The target is a bacterial MOSC domain-containing protein: MSLSADSMTVSRPPDGLELLGTIVRLQVQTSSLKCGTRPRSWYNPEFIRAVPALRLDDGGVTGWDDGDIADVHHRDHPHSKYRGENGLSVGFTGHYARMRDRFGAHLVDGIAGENILVEADQEFAEEELAGGIVIVGEAASIALEAVQHAPPCVEFSKFCADYAFDQPADAMITDTLQYLNLGMRGFYATLADGSPSPASVAIGDAVYRRVR

The starting design is a 68-residue minibinder: MSRYSEAERDELAAKVAELMVALARRKNPGLSDEDVEKLDERYARRAKYYARNGQIEEVYRYAKRRLR

The site is mostly loops. One stretch of the target runs from Arg40 to Ile48, another from Phe103 to Ile111, and a third from Phe159 to Gln167. The binder's second helix reaches all three, helped by its third helix and the loop after its first. All structures and binding effects here are computational predictions, with no experimental measurement behind them.

The first candidate, N28Q, is predicted to stabilize the complex greatly. In the binder's loop, Asn28 hydrogen-bonds to target Gln167, whereas glutamine lies against target Tyr163 and bonds to the backbone of Ala164. The extra methylene probably gives the amide the reach it needs. Binder Tyr43 also gains a hydrogen bond to target Asp162. This becomes the template, the best design so far, on which further substitutions are made.

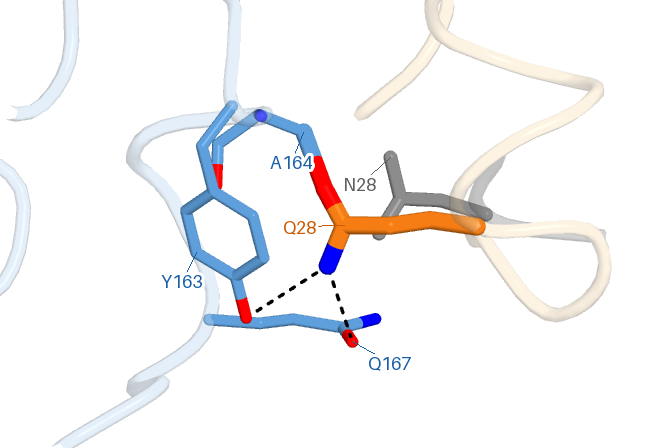
N28Q is shown with the old side chain gray, the new one orange, and target Tyr163, Ala164 and Gln167 blue. The close-ups each come from a single predicted structure, whose polar contacts are dashed; the text counts only contacts that most of the models share.

M20L, in the first helix, is computed to be unfavorable. Methionine only grazes target His106 and Asp162, but leucine makes no consistent contact, and binder Tyr50 stops resting against His106. The flexible methionine may help support that nearby packing, and it stays.

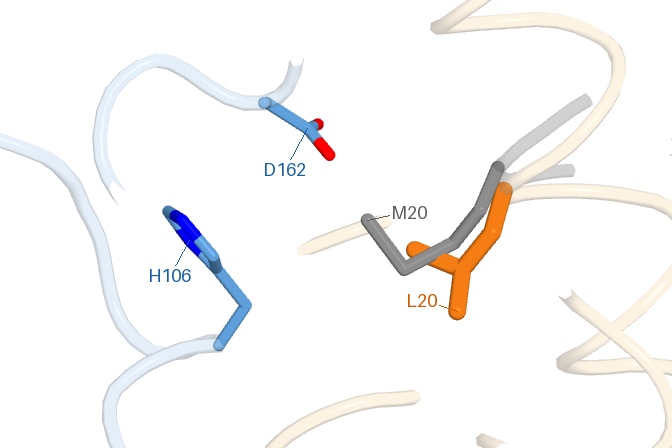
M20L is shown with target His106 and Asp162.

The calculation strongly disfavors D35P. In the template, binder Asp35 forms a salt bridge with target Arg40. Proline offers nothing in its place, and binder Gln28 loses its hold on target Tyr163 and Ala164. The rigid ring may disturb the second helix and the loop leading into it.

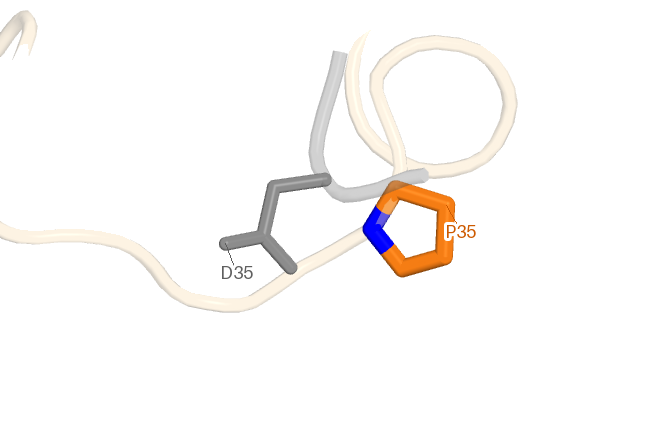
D35P is shown with the old binder superimposed on the new pose.

Y62W, in the third helix, is computed to be favorable. Tyrosine lies over target Gly104 and Ala105 and hydrogen-bonds to the backbone of Phe103. Tryptophan gives up that bond but extends the packing to His106, so broader coverage of this loop seems worth more than the hydroxyl. The template now carries N28Q+Y62W.

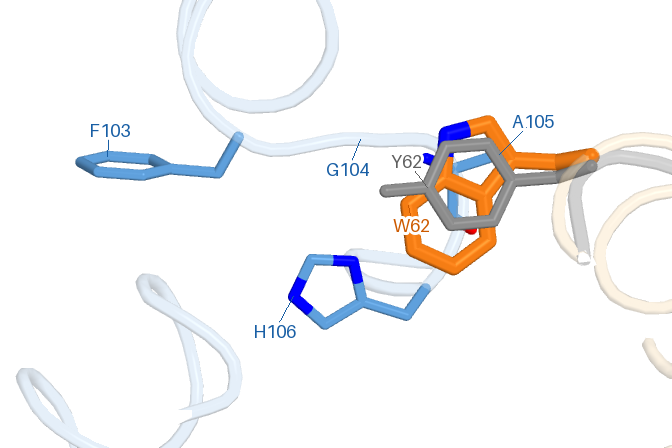
Y62W appears beside target Phe103, Gly104, Ala105 and His106.

Y49F is predicted to destabilize the complex. Either ring sits against target Pro45, Ile48 and Ile111, so the local contacts of this second-helix position do not explain the result. Farther away, binder Gln28 shifts its packing from target Tyr163 to Gln167. Tyrosine is retained.

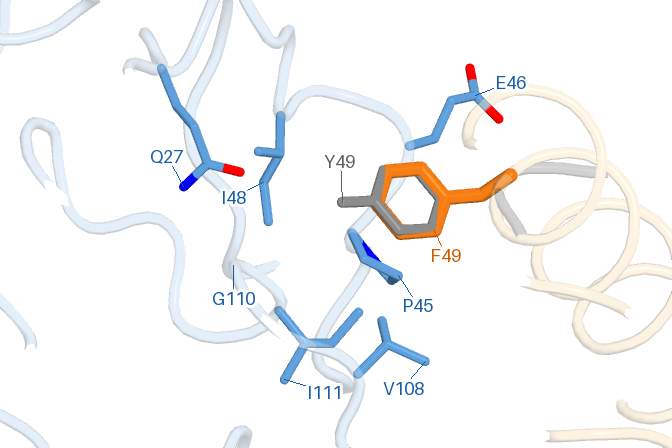
Y49F is shown among target residues including Pro45, Ile48 and Ile111.

D35S is disfavored by the calculation. The aspartate pairs with target Arg40 and, in this template, also touches Phe165, while serine merely brushes Asp166. Binder Leu31 comes off target Phe165, and binder Arg42 loses a bond to the backbone of target Ala164. As with proline, losing the charge pair seems to loosen the surrounding contacts.

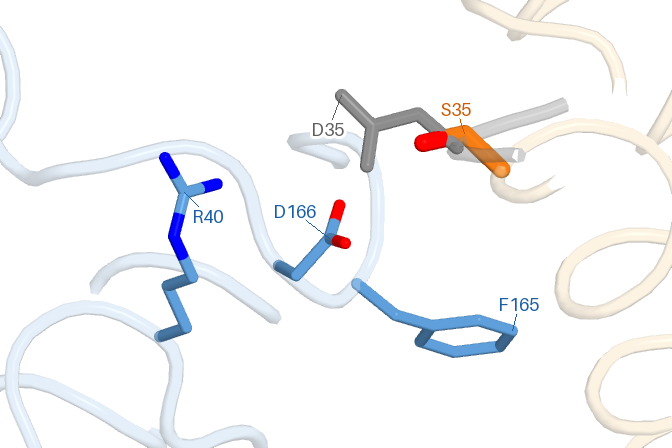
D35S is shown with target Arg40, Phe165 and Asp166.

R52E, in the second helix, is computed to be about neutral. Arginine hydrogen-bonds to the backbone of target Glu46 and Ile48. Glutamate finds no lasting partner, and binder Leu39 slips off target Ala164. Perhaps the arginine's bonds gain little over bonds to water. The template is unchanged.

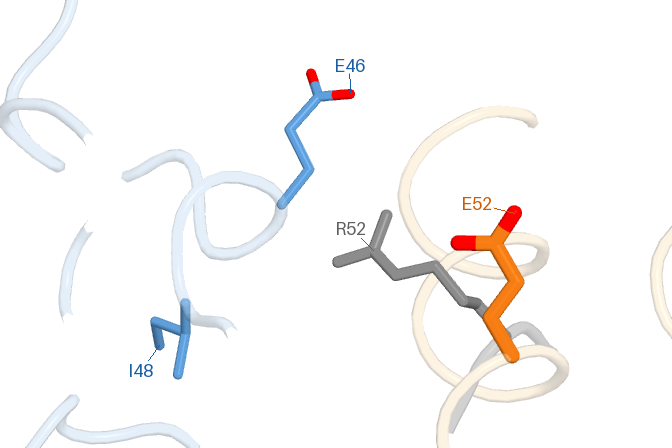
R52E appears near target Glu46 and Ile48.

A24K is predicted to destabilize the complex severely. The first-helix alanine makes only glancing contact with target Ala164. Lysine gains a salt bridge and a backbone hydrogen bond with target Asp162, but binder Gln28 loses target Tyr163 and Ala164, and binder Leu31 loses target Phe165. The long side chain probably crowds the two loops apart, at a cost the new charge pair cannot repay.

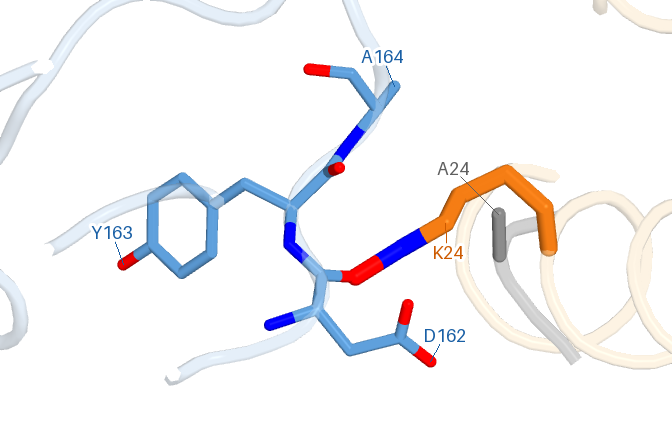
A24K is shown with target Asp162, Tyr163 and Ala164.

R45A is computed to be highly unfavorable. It trades a salt bridge from the second helix to target Glu46 for a small contact with target Trp42. Binder Lys48 takes over the pairing with Glu46, and binder Arg42 and Tyr49 gain hydrogen bonds, yet these do not compensate. The placement of the positive charge appears to matter.

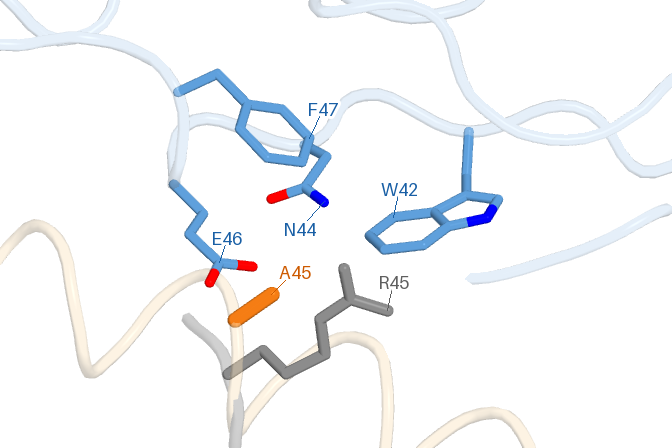
R45A is shown with target Trp42, Asn44, Glu46 and Phe47.

W62V is strongly disfavored by the calculation. Where the indole spans target Gly104, Ala105 and His106, valine reaches only Ala105. A short, branched side chain presumably cannot replace a flat ring lying along the loop, and valine also suits a helix less well.

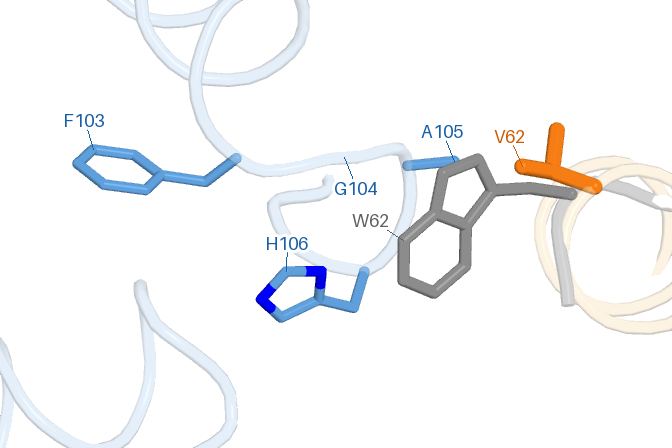
W62V appears beside target Phe103, Gly104, Ala105 and His106.

W62L is also computed to be highly unfavorable. Leucine likewise touches only target Ala105, and binder contacts with target Ile48 and Phe165 are lost elsewhere. Since leucine is comfortable in a helix, the missing aromatic surface is the likelier common cause. Trp62 stays in the template.

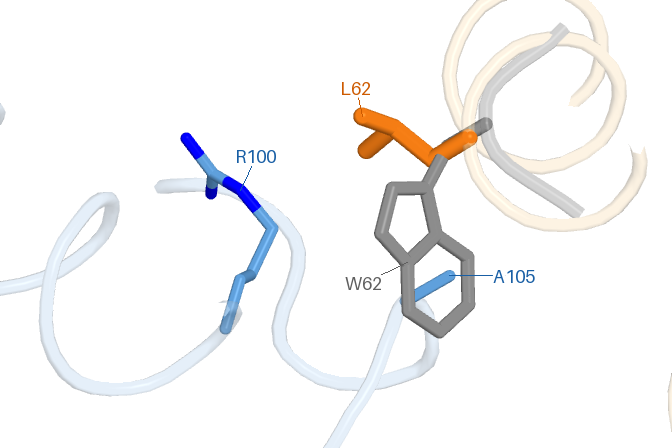
W62L is shown near target Arg100 and Ala105, with the old binder superimposed on the new pose.

Y50F, in the second helix, is predicted to destabilize the complex greatly. The ring still rests on target His106 and Val108, but the hydrogen bond to the His106 backbone goes, as does the packing of binder Gln28 against target Tyr163. Only a hydroxyl has been removed, which suggests that its bond is an important anchor.

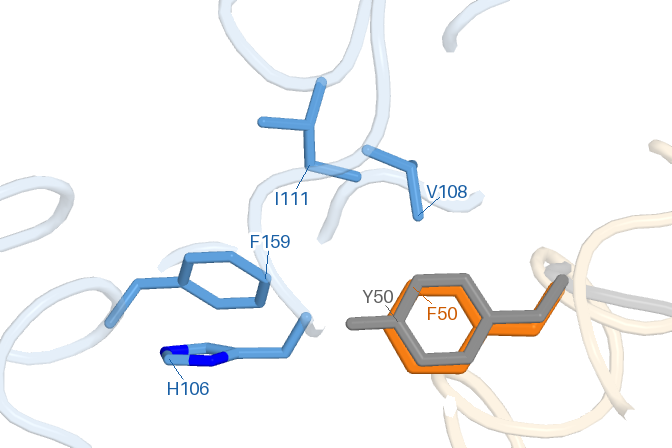
Y50F is shown with target His106, Val108, Ile111 and Phe159.

E58Q leaves the predicted stability essentially unchanged. In the third helix, glutamate touches target Ala105, while glutamine bonds to that residue's backbone and leans on Val108. Binder Arg66 also gains a salt bridge to target Asp162. The added contacts bring no clear benefit, and the template keeps Glu58.

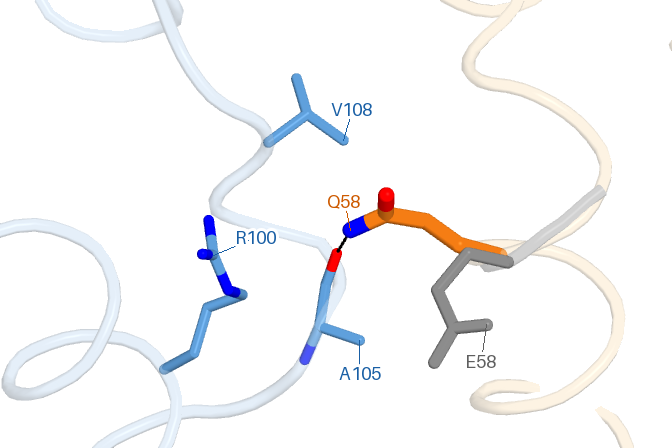
E58Q appears near target Arg100, Ala105 and Val108.

The calculation disfavors Y43L. This second-helix tyrosine hydrogen-bonds to target Asp162, whereas leucine, shorter and nonpolar, keeps no contact with the target. Binder Arg42 also loses its bond to the backbone of target Ala164, so the tyrosine may help seat the helix against this loop.

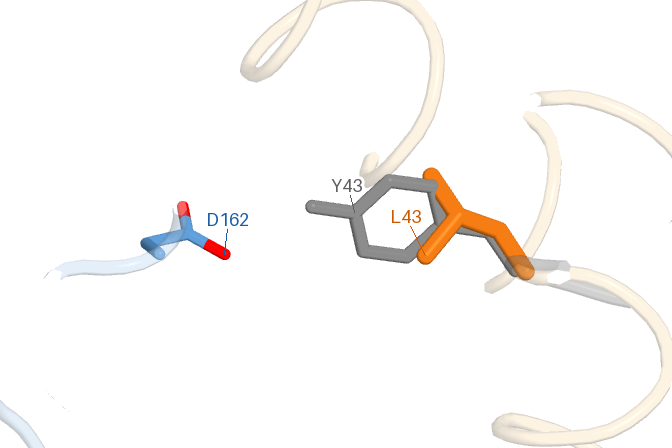
Y43L is shown with target Asp162.

Q55M is computed to be highly unfavorable. From the third helix, glutamine lies against target Val108 and hydrogen-bonds to the backbone of Asp109. Methionine lacks the amide, which may be the reason, but this candidate cannot be placed reliably on the target, so its contacts are unknown.

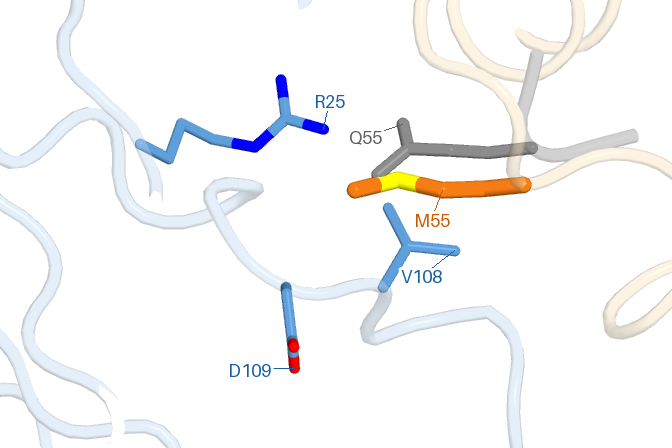
Q55M is shown with target Arg25, Val108 and Asp109.

L39S is predicted to destabilize the complex markedly. The second-helix leucine nestles against target Ala164 and Phe165, while serine scarcely reaches Phe165. Binder Leu31 and Asp35 also leave that ring, although binder Tyr43 now touches it. Leucine probably holds together a hydrophobic cluster that a small polar residue cannot sustain.

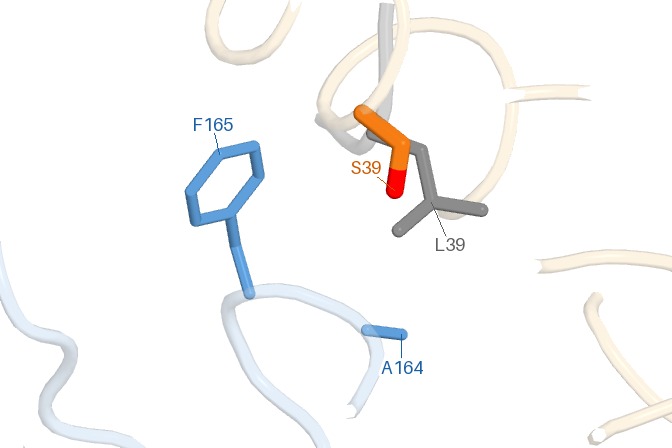
L39S appears beside target Ala164 and Phe165.

Y50N is strongly disfavored by the calculation. It removes the ring that meets target His106 and Val108, along with the hydroxyl that bonds to the His106 backbone. No dependable binding geometry emerges, so the explanation is tentative: asparagine is polar, but probably too short to do either job.

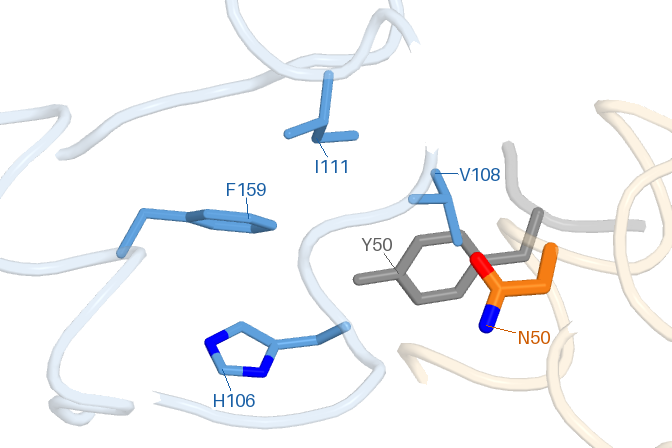
Y50N is shown with target His106, Val108, Ile111 and Phe159.

The best design overall is N28Q+Y62W, which has a confidently modelled interface and is strongly favored over the start by the calculation: MSRYSEAERDELAAKVAELMVALARRKQPGLSDEDVEKLDERYARRAKYYARNGQIEEVYRWAKRRLR

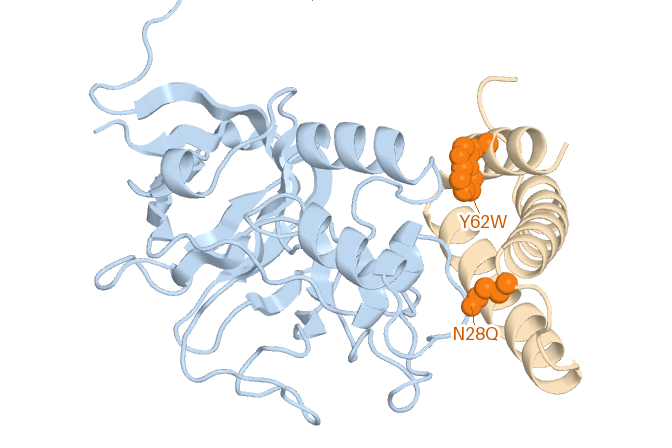
The final complex is shown with the target pale blue, the binder pale orange, and the N28Q and Y62W side chains as orange spheres.

The predictions favor a binder that covers the target's loops and hydrogen-bonds to their backbone. Along target Gly104 to Asp109, that means a broad aromatic ring at binder position 62, with tryptophan the best of those tried, a tyrosine complete with its hydroxyl at 50, and glutamine at 55. Around target Asp162 to Phe165, they favor the reach of glutamine at binder position 28, a hydrophobic leucine at 39, a hydrogen-bonding tyrosine at 43 and a small residue at 24. Binder Asp35 and Arg45 supply charges complementary to target Arg40 and Glu46. Binder Met20 and Tyr49 are preferred to their close analogues, while positions 52 and 58 tolerate the substitutions tried.

The predictions argue against replacing the interface rings with smaller side chains, stripping polar groups from the anchors, or adding bulk at binder position 24. A new salt bridge or hydrogen bond is no guarantee of better predicted binding, especially if it comes at the expense of the packing around target Tyr163 and Phe165.